A binder for this TrkA-N domain-containing protein from Candidatus Magnetobacterium bavaricum faced a chemically mixed site, where aliphatic and aromatic side chains lay among charged and polar ones. Covering the former can pay for association, whereas burying the latter costs energy unless the water they lose is replaced by a suitable partner. All structures and effects on binding described here were a computational model's estimates, and none was measured.

Target sequence: MLRDKDKNLRIEDVKVPDDITPRTVGSLHLKRYPTCMLLAIKTAQERWIYNPPEHQMINPDDTLIIMTTPGERIELRKIFHLIEPS

Starting design, a helical minibinder of 71 residues: MSKKEKLEKLKEEAKGTGNIFVKGIIAVAEKFEDKEDVEKLAKILFESIESEEEREEFIKYAEKVLEILKQ

Predicted starting complex, target first:
């Protein structure tokens, strides 16, 4: 078999910084990262939004539950540092 | 046998799979201690599976994961 059998997928909590402007899931452009999947958002009020759609708002202090590879986790941190308020 | 040991045994059993969703549900079980959270995330993974063969394999492992977490 030529398939990769040993991907190091992990589930990571990515805390949204408390000083960003709220933005949509779609604005993160996660489709650029082929092994990245946003599974859920845990809001600051401890509520879970499972399988969030692209128009779902992401707010400060939310936690993103993301399935990803270690290399793509580094890119996710860049997304928050490169995101500018519009 | 502890939950950690049972999960490690299951992970070894699944080592040869090419099914990313099976690897995903095991990783979810290793990360989250709350069975209810694991069950909800398993449903998200299941809904993402397009292959019937991968779906059947995923169900087998997801059931084992949830049984381990009941203990």
């Amino acid at each position: 078999m030529l398939r990769d059998k040993d991907k190091n997928l992990r589930i990571e909590d990515v805390k949204v910084p408390d000083d960003i402007t709220p933005r949509t899931v779609g604005s993160l452009h996660l489709k650029r990262y082929p092994t990245c999947m946003l599974l859920a958002i845990k809001t600051a009020q401890e509520r879970w939004i499972y399988n969030p759609p692209e128009h779902q708002m992401i707010n400060p202090d939310d936690t993103l539950i993301i399935m990803t590879t270690p290399g793509e986790r580094i890119e996710l941190r860049k997304i928050f540092h490169l995101i500018e308020p519009s | 046998m502890s939950k950690k040991e049972k999960l490690e045994k299951l992970k070894e059993e699944a080592k040869g799979t090419g099914n990313i969703f099976v690897k995903g549900i095991i990783a979810v079980a290793e990360k989250f201690e709350d069975k209810e959270d694991v069950e909800k995330l398993a449903k998200i993974l299941f809904e993402s599976i397009e292959s019937e063969e991968e779906r059947e394999e995923f169900i087998k492992y997801a059931e084992k994961v949830l049984e381990i977490l009941k203990q």

The starting design, which the model could not place reliably on the target, served as the initial baseline. Each mutant was built on the baseline and replaced it only if it fared better. All mutations were in the binder.

The Ser48Leu mutant was predicted to bind about as strongly as the baseline. It exchanged a small hydroxyl side chain in helix 3 for a larger, nonpolar one. Neither form had a dependable placement, so no contact could be assigned to either residue, and the mutation was not kept.

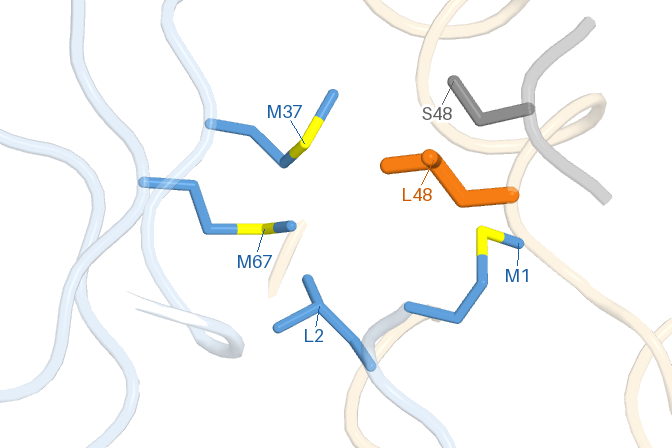
Ser48Leu near target Met1, Leu2, Met37 and Met67, with the old side chain gray, the new one orange and target residues blue. Only one of the repeated predictions is pictured each time, with dashes for its possible hydrogen bonds; the text follows the consensus of the predictions, so the two can differ.

Binding was evaluated for Lys23Asp + Ser48Lys, which neither helped nor hurt the prediction appreciably. The pair reversed a charge in helix 2 and added a positive one in helix 3. The binding mode stayed unresolved, leaving it unknown whether either charge met a partner.

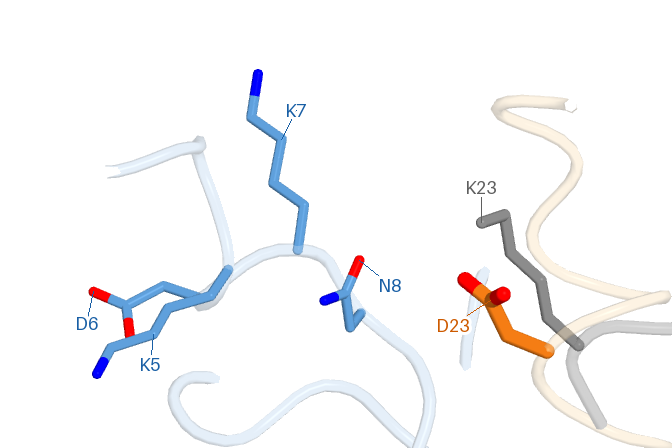
Lys23Asp with target Lys5, Asp6, Lys7 and Asn8.

With Ile20Gln, predicted recognition of the target continued essentially unaltered. A branched hydrocarbon in helix 2 became a polar amide, but with no settled interface before or after, this said little about which the target preferred.

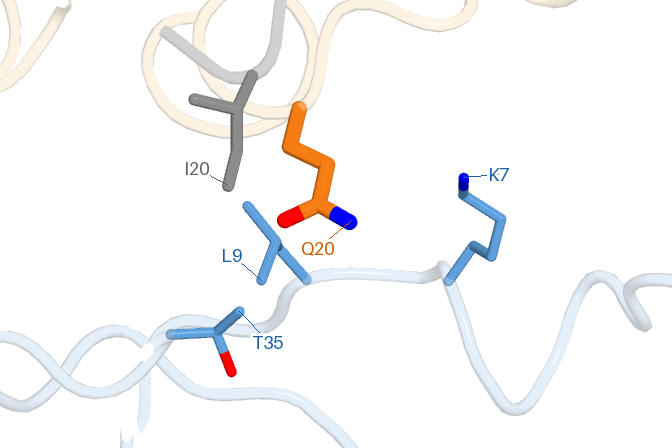
Ile20Gln with target Lys7, Leu9 and Thr35.

Engineered into the baseline, Glu47Gln roughly preserved modelled binding. It removed a negative charge from helix 3 while retaining the side chain's size, and the binder's position remained uncertain.

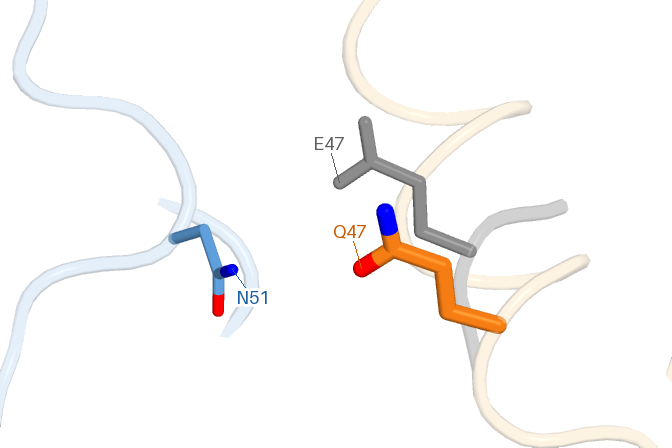
Glu47Gln with target Asn51.

The Phe32Leu + Leu45Gln mutant was predicted to bind more weakly than the baseline. Helix 2 lost an aromatic ring and helix 3 traded a hydrophobic residue for a polar one. Less nonpolar surface might have harmed folding or association, but there were no trustworthy contacts to decide the matter.

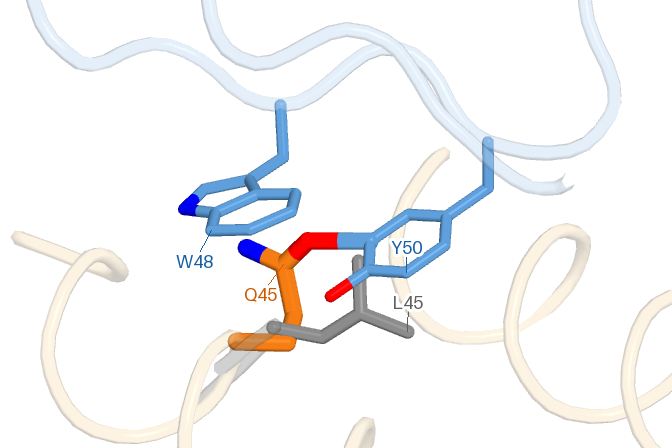
Leu45Gln with target Trp48 and Tyr50, the old binder superposed on the new pose.

Evaluation of Lys40Asp + Leu41Ser showed that the pair hurt predicted binding. These neighbors in helix 3 underwent a charge reversal and a loss of hydrophobic bulk, respectively. Both replacements also favor helices less, a possible cause that the unresolved complex could not confirm.

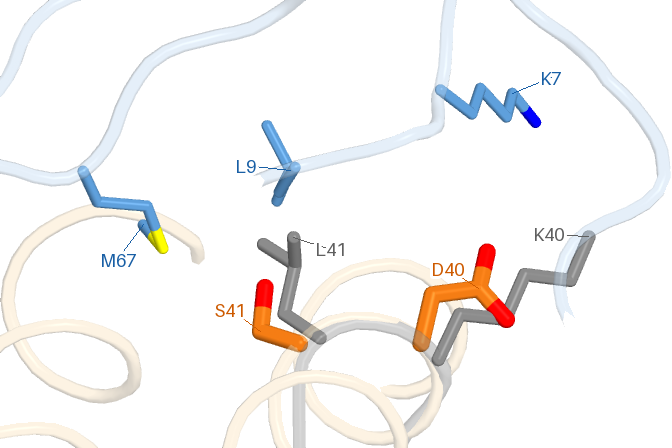
Leu41Ser and Lys40Asp with target Lys7, Leu9 and Met67, the old binder superposed on the new pose.

When Val28Gln + Ile44Met was made, modelled recognition deteriorated. The mutant had an amide in place of a small nonpolar residue in helix 2, and a flexible side chain in place of a branched one in helix 3. It found no convincing orientation, and neither mutation could be blamed individually.

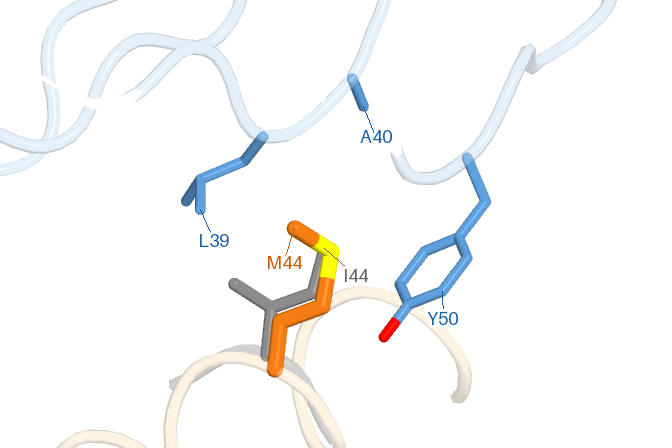
Ile44Met with target Leu39, Ala40 and Tyr50, the old binder superposed on the new pose.

Introduced into the baseline, Lys15Glu + Lys40Trp loosened predicted binding. Positive charges in helices 1 and 3 gave way to an acid and a bulky indole. No reliable contacts emerged to explain the decline, and the starting design remained the baseline.

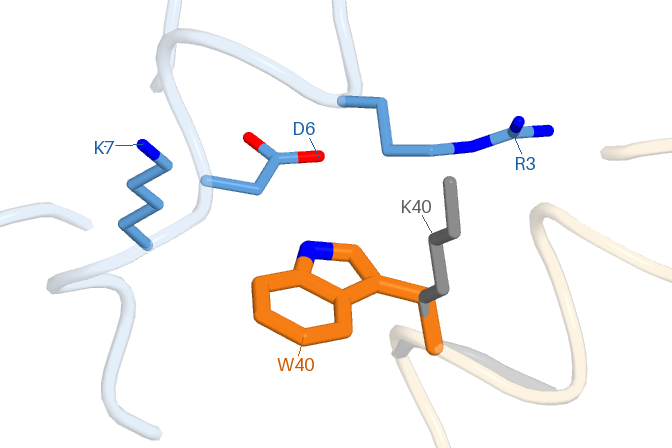
Lys40Trp with target Arg3, Asp6 and Lys7, the old binder superposed on the new pose.

The Ile44Tyr mutant was expected to bind about as well as the baseline. Tyrosine offered helix 3 both an aromatic face and a hydroxyl, yet these did not suffice to define a complex.

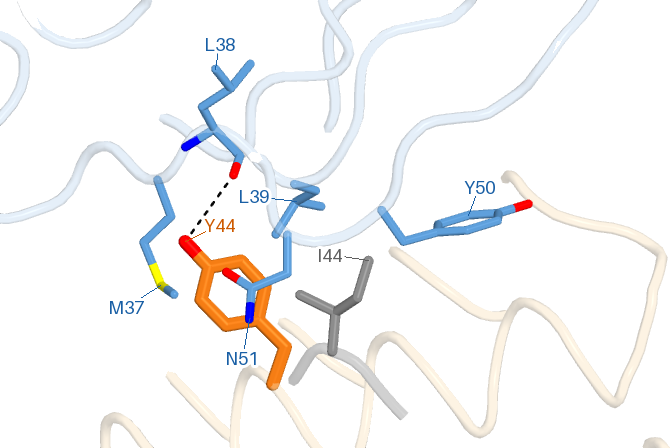
Ile44Tyr with target Met37, Leu39, Tyr50 and Asn51.

Binding was next computed for Ala27Leu, which made little difference. The larger side chain added hydrophobic surface to helix 2, but the model still could not say where the binder sat.

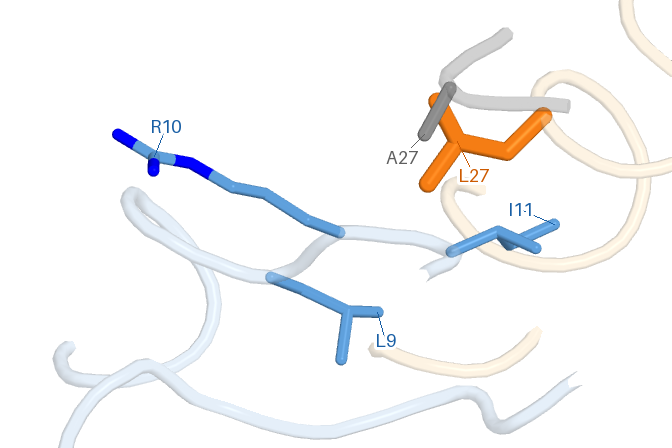
Ala27Leu with target Leu9, Arg10 and Ile11.

Upon the Glu47Leu mutation, predicted recognition stayed much the same. As with glutamine at this helix 3 position, the docking remained ambiguous, suggesting that the charge of Glu47 was not the main obstacle.

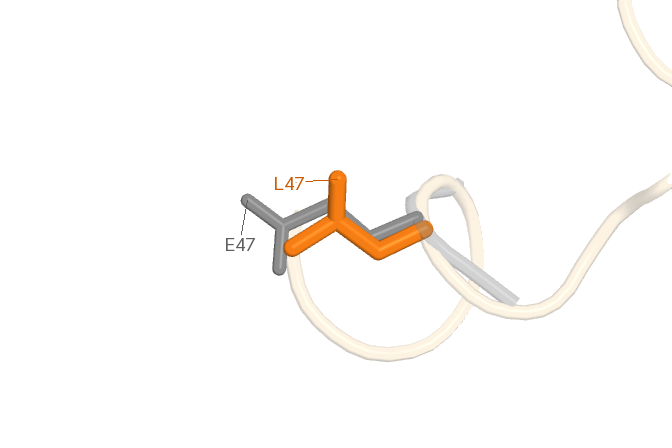
Glu47Leu, the old binder superposed on the new pose, with no target residue close enough to be drawn.

Built into the baseline, Lys31Pro + Leu45Met weakened modelled binding. Proline lacks a backbone amide hydrogen and could have distorted helix 2, whereas methionine was a conservative replacement in helix 3. That reading rested on general chemistry, since the mutations were made together and no credible interface appeared.

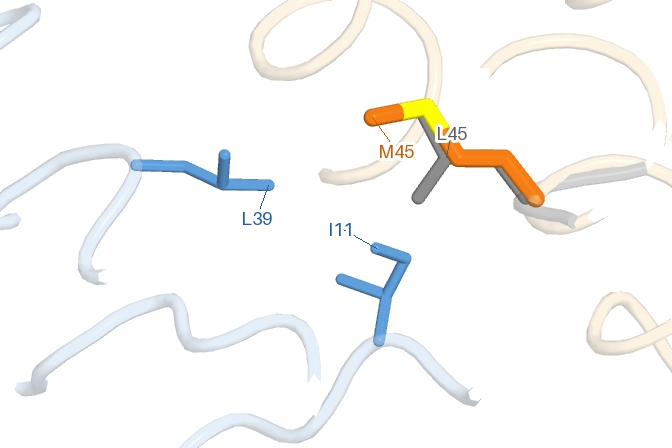
Leu45Met with target Ile11 and Leu39, the old binder superposed on the new pose.

The Asp37Met mutant was predicted to bind more strongly than the baseline. Whereas the aspartate form had lacked a defined placement, the new methionine in helix 3 rested against Trp48 and Tyr50, aromatic residues on a target strand. A carboxylate is costly to strip of water, while a flexible, polarizable thioether fits well against rings, which probably gave the binder an anchor. Asp37Met was carried forward as the new baseline.

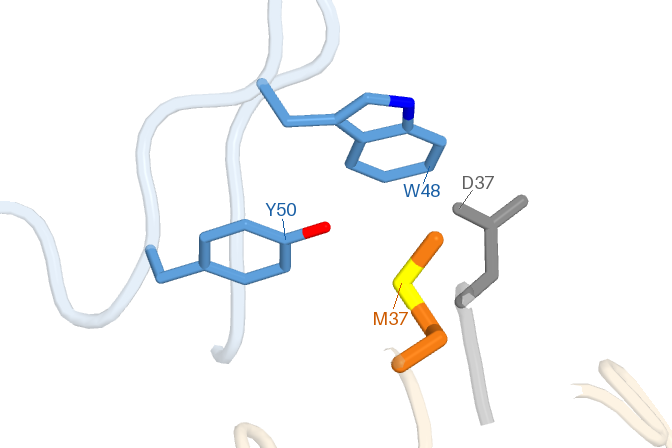
Asp37Met with target Trp48 and Tyr50.

Binding was evaluated for Lys40Arg, which worsened the prediction. In the baseline, Lys40 of helix 3 lay against target Tyr50; with arginine, the binder no longer had a reliable position. Because the charge was conserved, the broader guanidinium group may have fitted poorly where the slender lysine had served. The earlier mutants with aspartate or tryptophan here had also fared worse, although each carried a second mutation. Lys40 was retained.

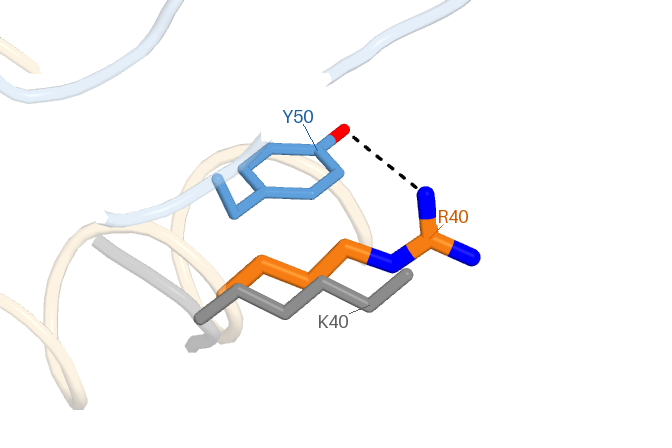
Lys40Arg with target Tyr50.

Once Ile44Ser was made, predicted recognition improved. Ile44 in helix 3 had leaned on target Leu39 and the loop residue Asn51. Serine stayed in contact with both and also formed hydrogen bonds to their backbones. Elsewhere, binder Phe21 reached target Met37, and binder Leu45 reached target Leu39. A small hydroxyl side chain plausibly satisfied exposed backbone groups while allowing a closer approach. The larger tyrosine had brought no benefit here, though it was tested before Asp37Met. The baseline now carried Asp37Met + Ile44Ser.

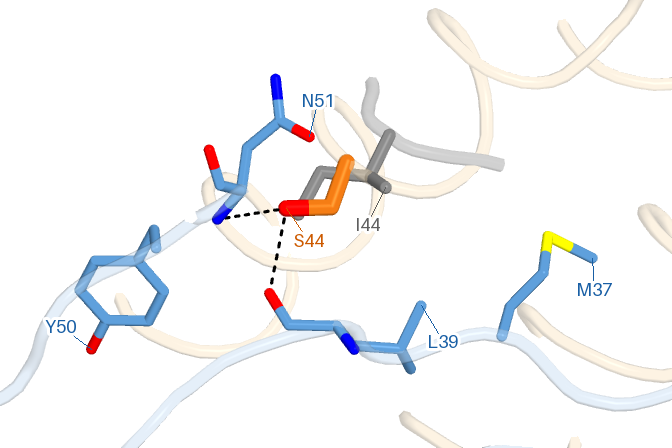
Ile44Ser with target Met37, Leu39, Tyr50 and Asn51.

Engineered into this baseline, Met37Gly greatly loosened predicted binding. The binder's methionine had been touching target Trp48, and without it the complex lost its defined arrangement. Glycine removed the charge of the original aspartate just as methionine did, so the earlier gain probably depended on the nonpolar side chain itself. Glycine's poor helix propensity may have added to the loss, and the methionine was kept.

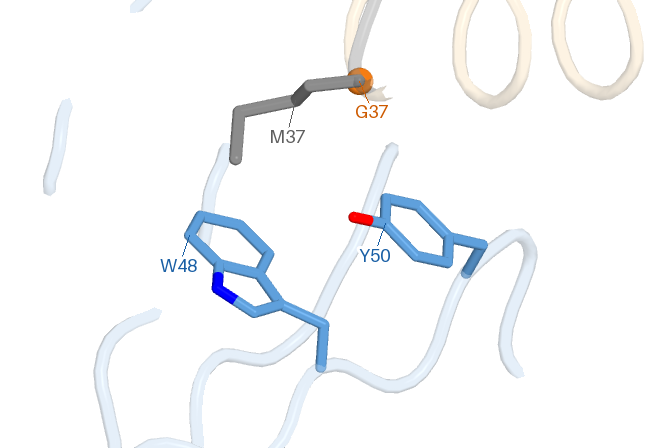
Met37Gly with target Trp48 and Tyr50, the mutant superposed on the earlier design's pose.

The Ile20Phe + Phe32Tyr mutant, altered only in helix 2, was predicted to bind about as strongly as the baseline. Phe20 kept the isoleucine's contact with target Leu9 and extended to Thr35. Tyr32 gave up the phenylalanine's contact with target Ile65, instead meeting Trp48 and hydrogen bonding to Asp13. Binder Lys23 also reached target Leu9, and binder Lys31 bonded to the backbone of target Ile11.

However, Ser44 lost its contact with target Leu39 and its hydrogen bonds to the Leu39 and Asn51 backbones, although its own backbone now bonded to Asn51. Gains and losses appeared to cancel, and neither mutation was adopted.

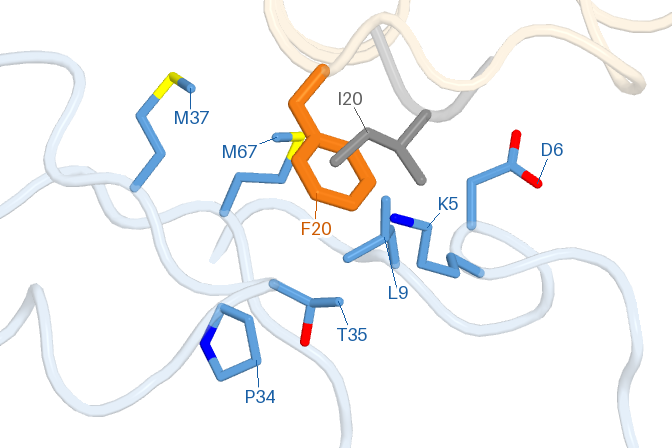
Ile20Phe with target Leu9, Pro34, Thr35, Met37 and Met67.

Binding was evaluated for Phe21Asn + Val28Phe, which helped greatly in the prediction. Both positions lay in helix 2. Val28 had touched target Ile11, whereas the phenylalanine lay against Leu39, Tyr50 and Ile65 on the target's strands. Phe21 had rested on target Met37, which the asparagine only grazed. The binder shifted, bringing its Ile20 against target Met37 and Met67, and its Lys23 against Met67. Ser44 lost its contact with target Leu39 and its bonds to the Leu39 and Asn51 backbones.

The new ring probably filled a hydrophobic patch that valine could not span, while removing the ring at position 21 may have permitted the shift. Neither mutation was tested alone, so the gain belonged to the pair, and both were kept.

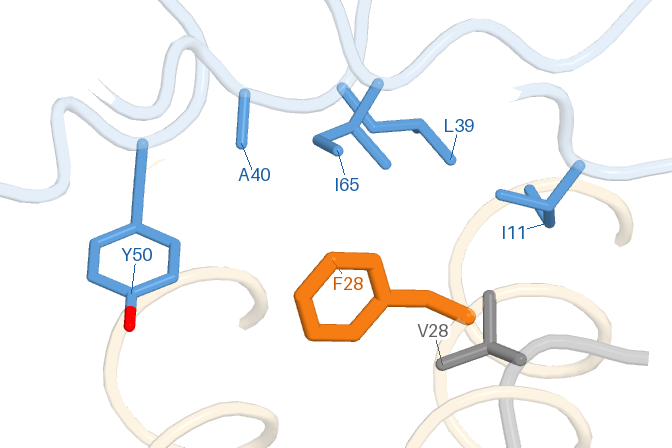
Val28Phe with target Ile11, Leu39, Ala40, Tyr50 and Ile65.

The best design overall was thus Phe21Asn + Val28Phe + Asp37Met + Ile44Ser. It had a confidently modelled interface and was predicted to bind far better than the starting design.

Final sequence: MSKKEKLEKLKEEAKGTGNINVKGIIAFAEKFEDKEMVEKLAKSLFESIESEEEREEFIKYAEKVLEILKQ

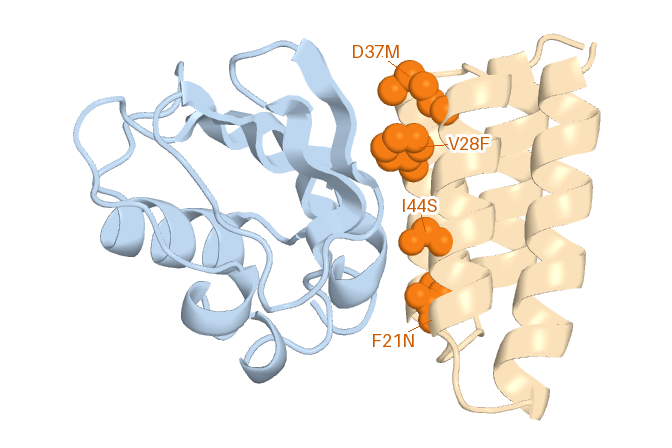
The final complex, with the target pale blue, the binder pale orange and the side chains that differ from the start as orange spheres.

Taken together, the predictions favored nonpolar coverage of the target's strands by binder helices 2 and 3. The clearest preference was for methionine at binder position 37, against target Trp48 and Tyr50. Phenylalanine at 28, accompanied by asparagine at 21, covered target Leu39, Tyr50 and Ile65. Around these, binder Ile20 met target Thr35, Met37 and Met67, Ala27 met Ile11, and Phe32 met Trp48 and Ile65. Binder Leu41 and Leu45 extended this surface over target Leu39 and Met37, respectively, and Lys40 lay along Tyr50.

For the polar parts of the site, the predictions favored a small hydroxyl side chain at position 44, which joined binder Ser48 in hydrogen bonding to target Asn51. Binder Lys23 and Lys31 formed salt bridges with target Asp6 and Asp13, although their individual contributions were not established. The predictions argued against aspartate or glycine at 37 and arginine at 40 and, less conclusively because the mutations were paired, against proline at 31 or polar replacements at 28, 41 and 45. Mutations that seemed neutral before the binder had a defined position offered little evidence of what the final interface would tolerate.